The target is a dinitrogenase iron-molybdenum cofactor biosynthesis domain-containing protein from Schaalia cardiffensis.

Target sequence: MRIALPVNGEDLDPRWGKAHDVVVTEVDHGEISSWELHEVEWDRLHDEGPHGTHHARIVRFLIANKVDTVVIDHAGQSMLNTMAKMGLRVITGQTGSARQAALRAAAPQP

Starting minibinder sequence: SEEEEEEEEENLRIVIEFAEFVIDKIKNEGASEQLIENFVDIVRDDEELGKYAETARRLARKMYREYKAAQ

Co-folded model of the target and the binder:
């Protein structure tokens, strides 16, 4: 399972489309096997160019990194619709430790 | 120019990755073939990739036909 999470240090960044850093993590059998920090600078780039360019920038990141799951607090409705169009699993309302959020997302649902 | 050719090759590579991603979801996760059109829309809206929207559609549809024929 490859999960993308916006981060601020060790915690989830509440913003998806304006995150400065995004982690891509591999979680298998309840264990984190990789923790890859990407300095995406979406906070700076969000206000540059047409809105479609920014959405496509995010989409290209998710595809290039083979992401299947996105774990976030909030995103705008347009971005949520885009990720749904991609067929990604999106888990919202997550806060606190990014590592714990990733582990929760990979856990089997009761 | 050499820079233009490298940029075009990279953009085409991205479109190929899009098509592979879409077909993998259809094959392995039960996604609808509507996902092909969703990705074509995303490609069309991209400032740099938009000129490849029909290429993306043709490639993904070809991969889908090959998958269906092999079943």
């Amino acid at each position: 399972m490859r999960i993308a999470l916006p981060v601020n240090g060790e915690d989830l960044d509440p913003r998806w489309g304006k995150a400065h850093d995004v982690v891509v993590t591999e979680v298998d059998h309840g264990e984190i096997s990789s923790w890859e920090l990407h300095e995406v600078e979406w906070d700076r780039l969000h206000d540059e160019g047409p809105h479609g360019t920014h959405h496509a920038r995010i989409v290209r990141f998710l595809i290039a990194n083979k992401v299947d799951t996105v774990v976030i607090d909030h995103a705008g409705q347009s971005m949520l619709n885009t990720m749904a169009k991609m067929g990604l699993r999106v888990i919202t309302g997550q806060t606190g430790s990014a590592r714990q959020a990733a582990l929760r997302a990979a856990a089997p649902q009761p | 120019s050499e820079e233009e050719e490298e940029e075009e090759e990279e953009n085409l590579r991205i479109v190929i990755e899009f098509a592979e991603f879409v077909i993998d979801k259809i094959k392995n996760e039960g996604a609808s073939e509507q996902l092909i059109e969703n990705f074509v829309d995303i490609v069309r809206d991209d400032e740099e990739l938009g000129k490849y929207a029909e290429t993306a559609r043709r490639l993904a549809r070809k991969m889908y036909r090959e998958y269906k024929a092999a079943q």

Every structure here is a computer model, and every effect on binding is predicted from those models rather than measured.

## Step 1: positions 35 and 42

Carrying L to Y at position 35 and I to D at position 42, the binder is predicted to attach to the target less firmly than the starting design, our first baseline. Both swaps lie in the binder's second helix and make a hydrophobic site more polar. Neither design settles into a reliable position on the target, so we have no contacts to explain the drop. The baseline stays.

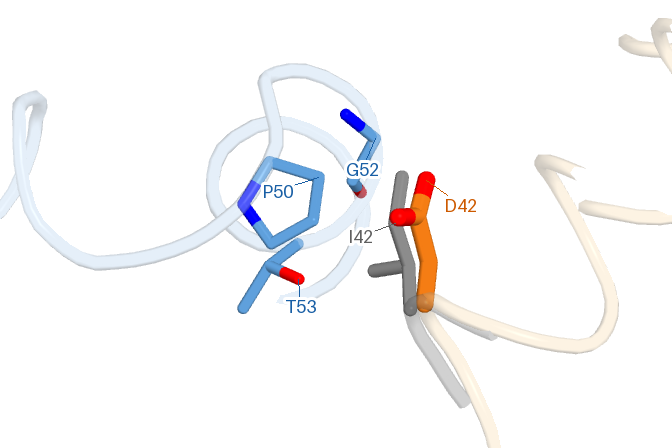
Close-up of I to D at position 42 with target P50, G52 and T53, the old binder laid onto the new pose; in the close-ups, the old side chain is gray, the new one orange and target residues blue. The close-ups each come from a single predicted structure, whose polar contacts are dashed; the description keeps to bonds found in a majority of the models.

## Step 2: positions 35 and 38

Here's what L to V at position 35 and N to Q at position 38 do to this binder: they lower its predicted affinity. Valine is shorter than leucine and less suited to a helix, while glutamine extends asparagine's amide by one carbon. The binder's placement remains uncertain, so we cannot say whether either difference matters at an interface. Both swaps are dropped.

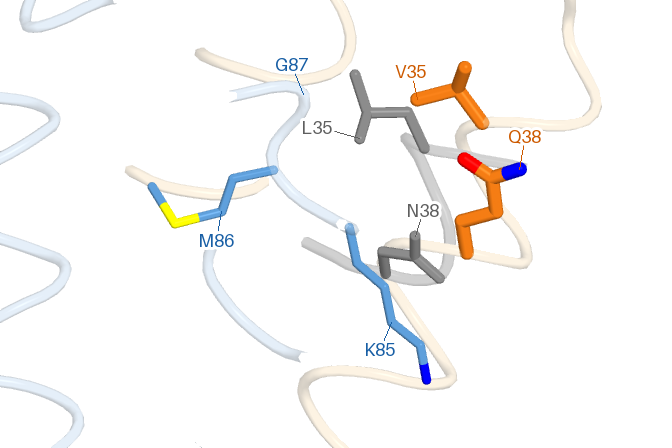
L to V at position 35 and N to Q at position 38, shown with target K85, M86 and G87.

## Step 3: positions 38 and 39

The computed effect of N to Q at position 38 and F to I at position 39 on binding is negative. These neighbors in the second helix gain a longer amide and lose an aromatic ring, again with no trustworthy pose. Q38 has now appeared in two weaker variants, but always with a partner, so it cannot take the blame alone. The baseline is unchanged.

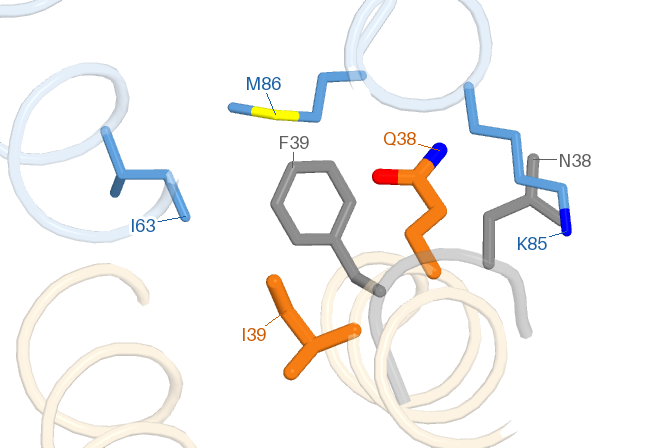
N to Q at position 38 and F to I at position 39, shown with target I63, K85 and M86.

## Step 4: positions 21 and 39

Under F to R at position 21 and F to I at position 39, predicted affinity for the target goes down. Each of the binder's first two helices loses a phenylalanine, and the first gains a positive charge. Removing large hydrophobic groups can cost a protein either internal packing or binding surface, but the model is too uncertain to tell us which, if either, applies. Neither swap is kept.

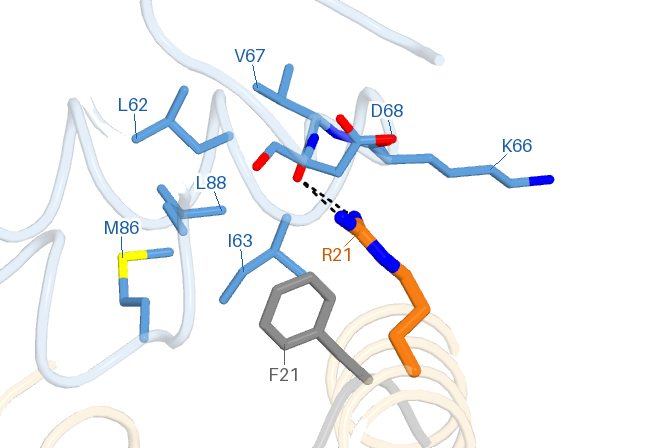
F to R at position 21, shown with target residues including I63, K66, M86 and L88.

## Step 5: positions 14 and 46

The variant with I to V at position 14 and D to H at position 46 shows essentially unchanged binding in the prediction. One swap trims a carbon from a side chain in the first helix, and the other removes a negative charge from a loop. The binder still has no well-defined site, and we keep the baseline.

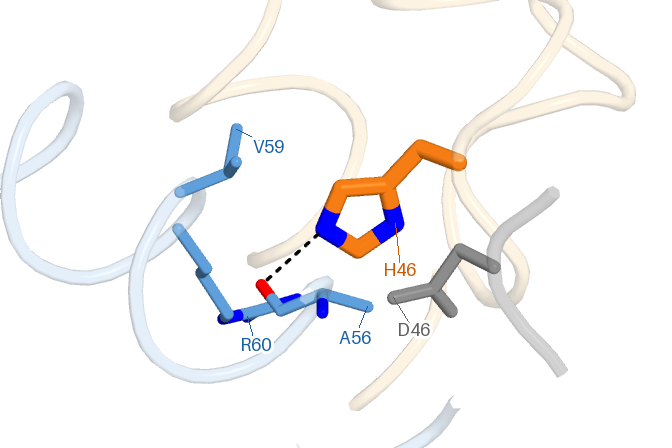
D to H at position 46, shown with target A56, V59 and R60.

## Step 6: positions 38 and 49

Versus the baseline, the design with N to K at position 38 and L to F at position 49 is predicted to bind worse. It adds a positive charge to the second helix and an aromatic ring to a loop. Neither yields a dependable pose, which leaves the decline unexplained, and both are discarded.

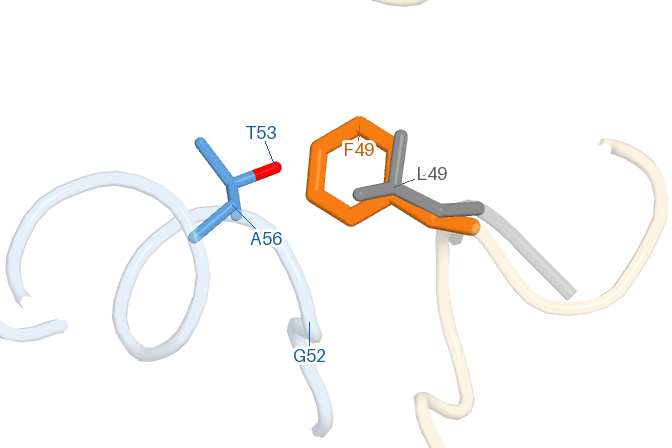
L to F at position 49, shown with target G52, T53 and A56, the old binder laid onto the new pose.

## Step 7: positions 14 and 17

Carrying I to V at position 14 and E to A at position 17, the binder is expected to attach about as firmly as before. Both swaps shrink side chains roughly one turn apart on the first helix, and the second also removes a charge. The binder's position stays unresolved, and the starting design remains the baseline.

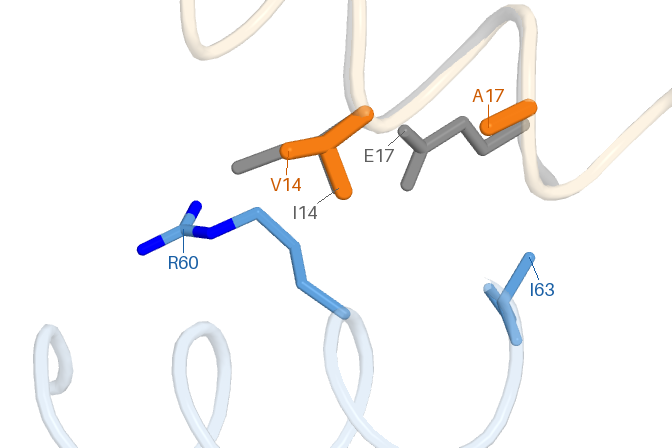
I to V at position 14 and E to A at position 17, shown with target R60 and I63, the old binder laid onto the new pose.

## Step 8: positions 21 and 25

Here's what F to D at position 21 and K to I at position 25 do: they leave predicted affinity about where it was. The first helix trades a ring for an acid and, one turn along, a base for a hydrophobic group. Read this tie cautiously. Comparing two designs that both lack a credible pose says little about what a formed interface would tolerate. The baseline stands.

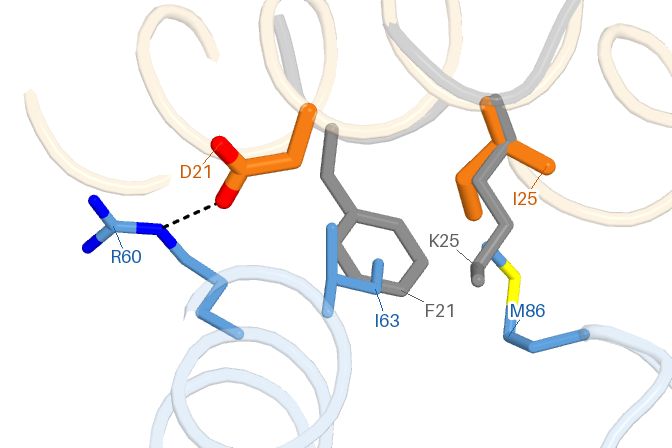
F to D at position 21 and K to I at position 25, shown with target R60, I63 and M86, the old binder laid onto the new pose.

## Step 9: positions 14 and 31

The predicted effect of I to F at position 14 and A to R at position 31 on binding is strongly positive. For the first time, the model places the binder with confidence. Binder F14, in the first helix, rests against V59, R60 and I63 on a target helix. A broad ring suits this surface, which offers hydrophobic side chains and the carbon stem of an arginine.

Binder R31, in the loop between the first two helices, lies against target G87 and hydrogen-bonds to its backbone. Glycine has no side chain to get in the way, so a long donor such as arginine can reach in. The two swaps plausibly anchor separate parts of the interface, although we cannot divide the credit. Both enter the new baseline.

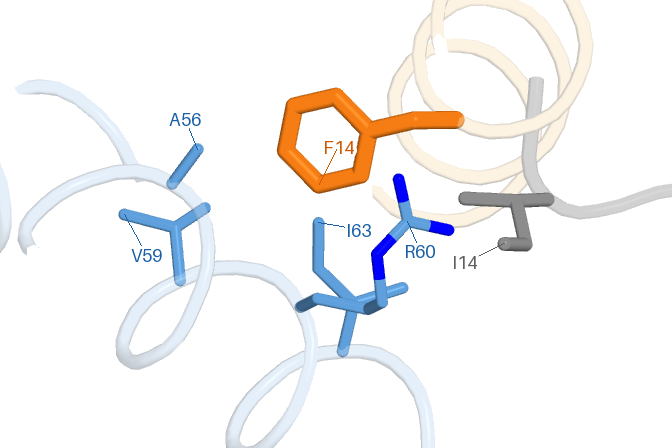
I to F at position 14, shown with target A56, V59, R60 and I63.

## Step 10: positions 21 and 42

Under F to W at position 21 and I to T at position 42, predicted affinity goes down sharply. In the baseline, binder F21 nestles among target I63, M86 and L88, while binder I42 meets target T82, K85 and M86. With the swaps, the reliable pose disappears. Tryptophan may be too bulky for its site, threonine may offer too little hydrophobic surface, or both. We keep the step 9 design.

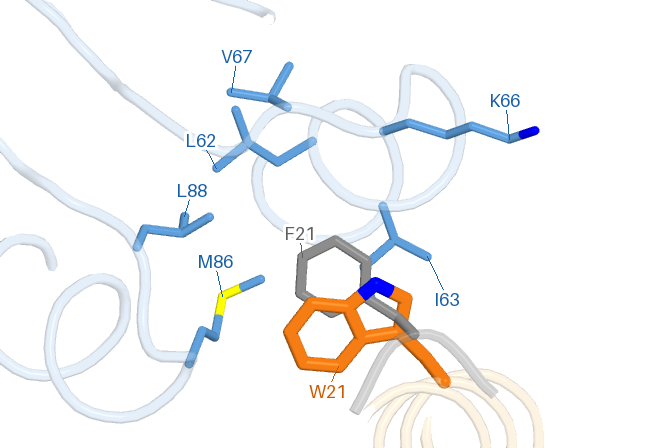
F to W at position 21, shown with target residues including I63, V67, M86 and L88.

## Step 11: position 21

The variant with F to H at position 21 shows poorer predicted binding. Because this swap comes alone, we can assign the effect to it. Binder H21 still touches target I63 and gains a hydrogen bond to the backbone of target M86, but it loses phenylalanine's packing against M86 and L88. The likely lesson is that one hydrogen bond does not repay the loss of hydrophobic contact here. F21 stays.

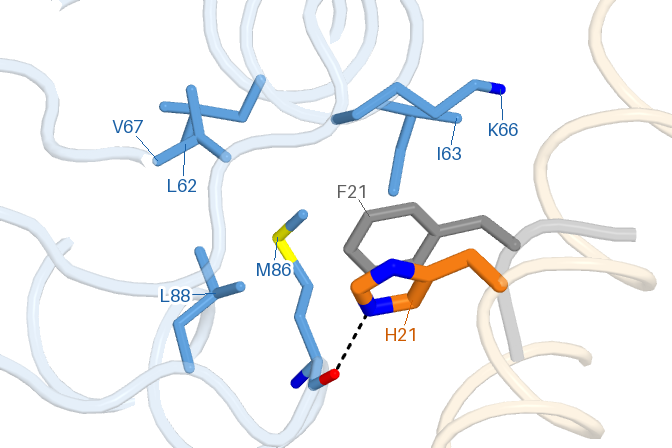
F to H at position 21, shown with target residues including I63, M86 and L88.

## Step 12: positions 17 and 31

Versus the baseline, the design with E to Y at position 17 and R to T at position 31 is modelled to bind far worse. Binder E17 only grazes target R60 and I63, whereas binder R31 makes the hydrogen bond to target G87. After the swaps, the binder can no longer be placed reliably. Threonine is probably too short to reach that backbone, but tyrosine could also crowd the target helix, so this does not isolate R31's role. Both swaps are rejected.

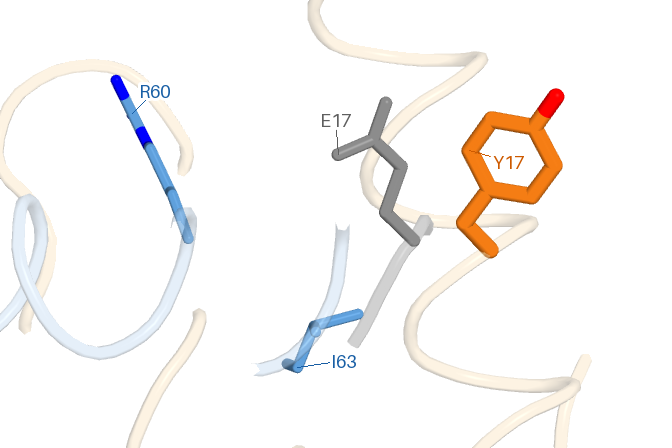
E to Y at position 17, shown with target R60 and I63.

## Step 13: positions 14 and 21

Carrying F to E at position 14 and F to Y at position 21, the binder is predicted to attach less firmly. Binder E14 forms a salt bridge with target R60 but gives up the ring's contacts with V59 and I63. Binder Y21 keeps target I63, reaches K66 and hydrogen-bonds to the backbone of V67, while losing M86 and L88.

The rest of the interface shifts too. Binder K25 and N38 gain hydrogen bonds to the backbones of target G87 and K85, respectively, and binder F39 meets target I63. Meanwhile, binder F18 leaves target M86 and binder I42 leaves target T82. As in step 11, new polar contacts apparently fail to make up for lost packing. The baseline holds.

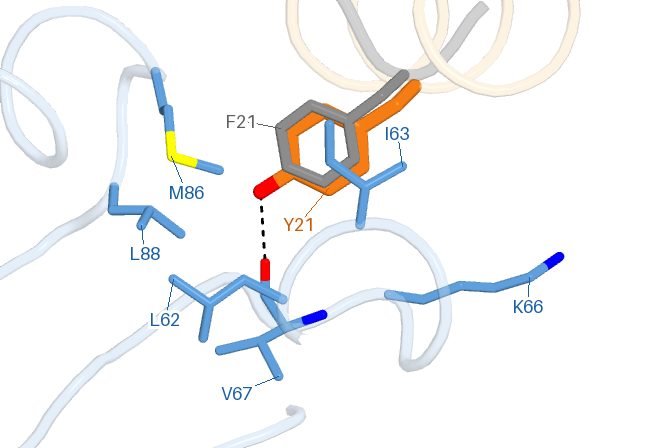
F to Y at position 21, shown with target residues including I63, K66 and V67.

## Step 14: position 42

Here's what I to L at position 42 does to this binder: it raises predicted affinity. Binder L42 keeps isoleucine's contacts with target T82 and K85 and loses the one with M86, so the contacts alone do not explain the gain. Leucine branches farther from the backbone and generally suits a helix better, which may steady the second helix or improve its fit. L42 joins the baseline.

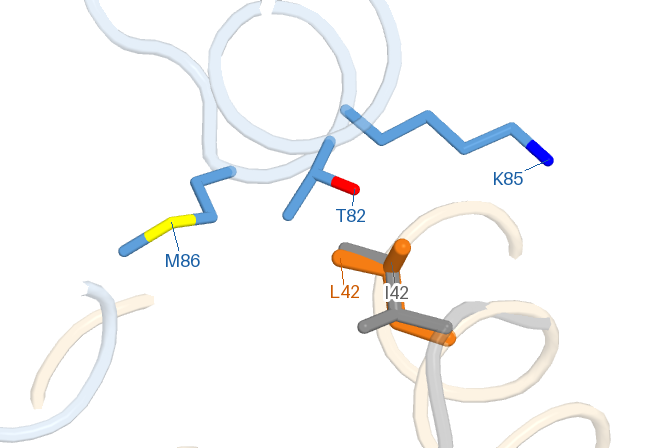
I to L at position 42, shown with target T82, K85 and M86.

## Step 15: positions 14 and 21

The computed effect of F to M at position 14 and F to P at position 21 on binding is strongly negative. In the current baseline, binder F14 lies against target R60 and I63, and binder F21 against target I63, M86 and L88. With both rings gone, no dependable pose remains. Proline is a natural suspect because it breaks a helix's backbone hydrogen bonding, though flexible methionine may also be a poor substitute for a ring. Neither is carried forward.

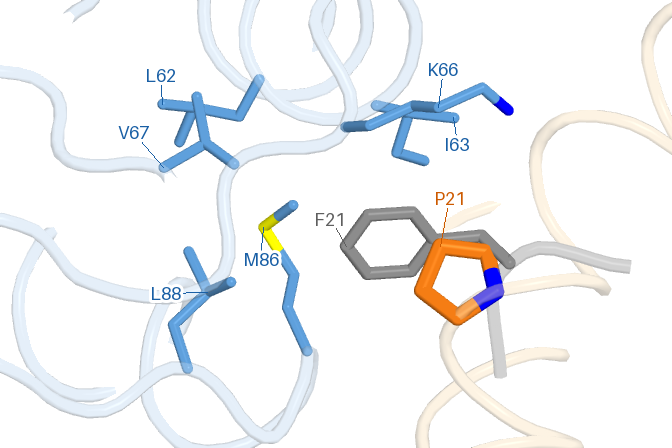
F to P at position 21, shown with target residues including I63, M86 and L88.

## Step 16: positions 25 and 29

Under K to M at position 25 and E to H at position 29, predicted affinity goes up. Both sit toward the end of the first helix, facing target loops. Binder K25 touches target G87, and M25 keeps that contact while adding one with target D68. Binder E29 holds a negative charge close to that same aspartate, whereas H29 simply rests against it. Binder L35 also gains contact with target M86.

Relief of charge repulsion and added packing are both reasonable explanations, and this step cannot separate them. Both swaps enter the baseline.

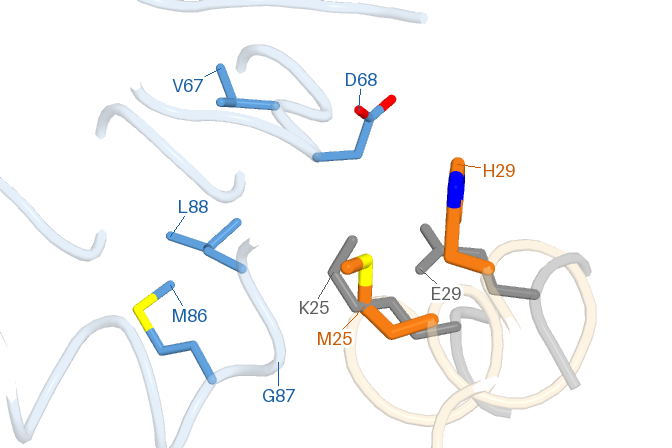
K to M at position 25 and E to H at position 29, shown with target residues including D68, M86 and G87.

## Step 17: position 21

The variant with F to K at position 21 shows much poorer predicted binding. In this baseline, binder F21 is surrounded by target I63, K66, V67, M86 and L88. Lysine retains only the packing against I63, plus a new hydrogen bond to the backbone of V67, and binder M25 loses its contact with target G87. A slender, charged chain probably cannot fill this largely hydrophobic site as the ring does. F21 is retained.

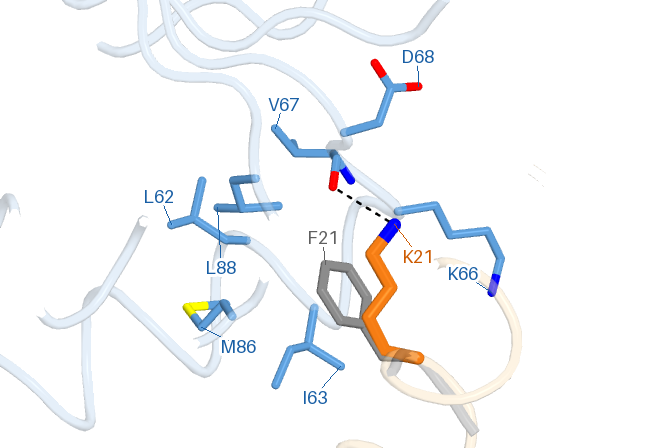
F to K at position 21, shown with target residues including I63, K66, V67, M86 and L88.

## What the target wants

The best design is the one from step 16, predicted to bind far better than the start. It carries I to F at position 14, K to M at position 25, E to H at position 29, A to R at position 31 and I to L at position 42.

Final sequence: SEEEEEEEEENLRFVIEFAEFVIDMIKNHGRSEQLIENFVDLVRDDEELGKYAETARRLARKMYREYKAAQ

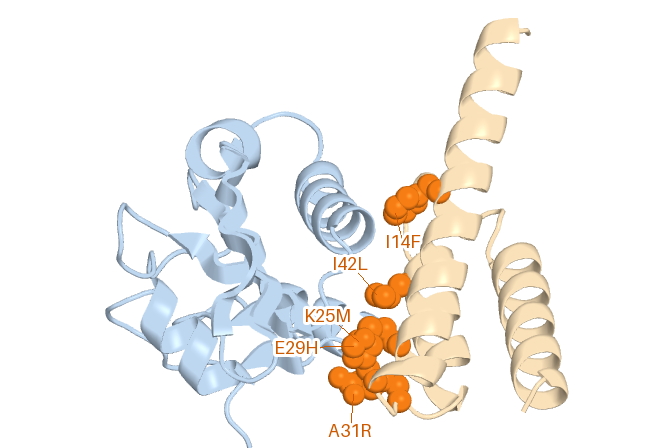
The whole final complex, with the target pale blue, the binder pale orange and the side chains that differ from the start as orange spheres.

The predictions favor a row of phenylalanines on the binder's first helix. F14 covers target R60 and I63, F18 meets target V59, I63 and M86, and F21 fills the site between target I63 and the M86 to L88 stretch. The evidence is strongest for F21, where both single swaps weaken predicted binding. F18 is never varied, so its case rests on contacts alone.

Beside that row, the models favor hydrophobic M25 and non-acidic H29 near target D68, and a long hydrogen-bond donor, R31, at the backbone of target G87. On the second helix, binder L35 contacts target M86 and G87, binder N38 meets target K85, and leucine is preferred to isoleucine at position 42, against target T82 and K85.

The predictions argue against polar or charged replacements for F21 and, less directly, against an acid near target D68, proline in the first helix or a small polar residue at position 42. On this surface, they favor keeping hydrophobic packing over trading it for an extra hydrogen bond or salt bridge.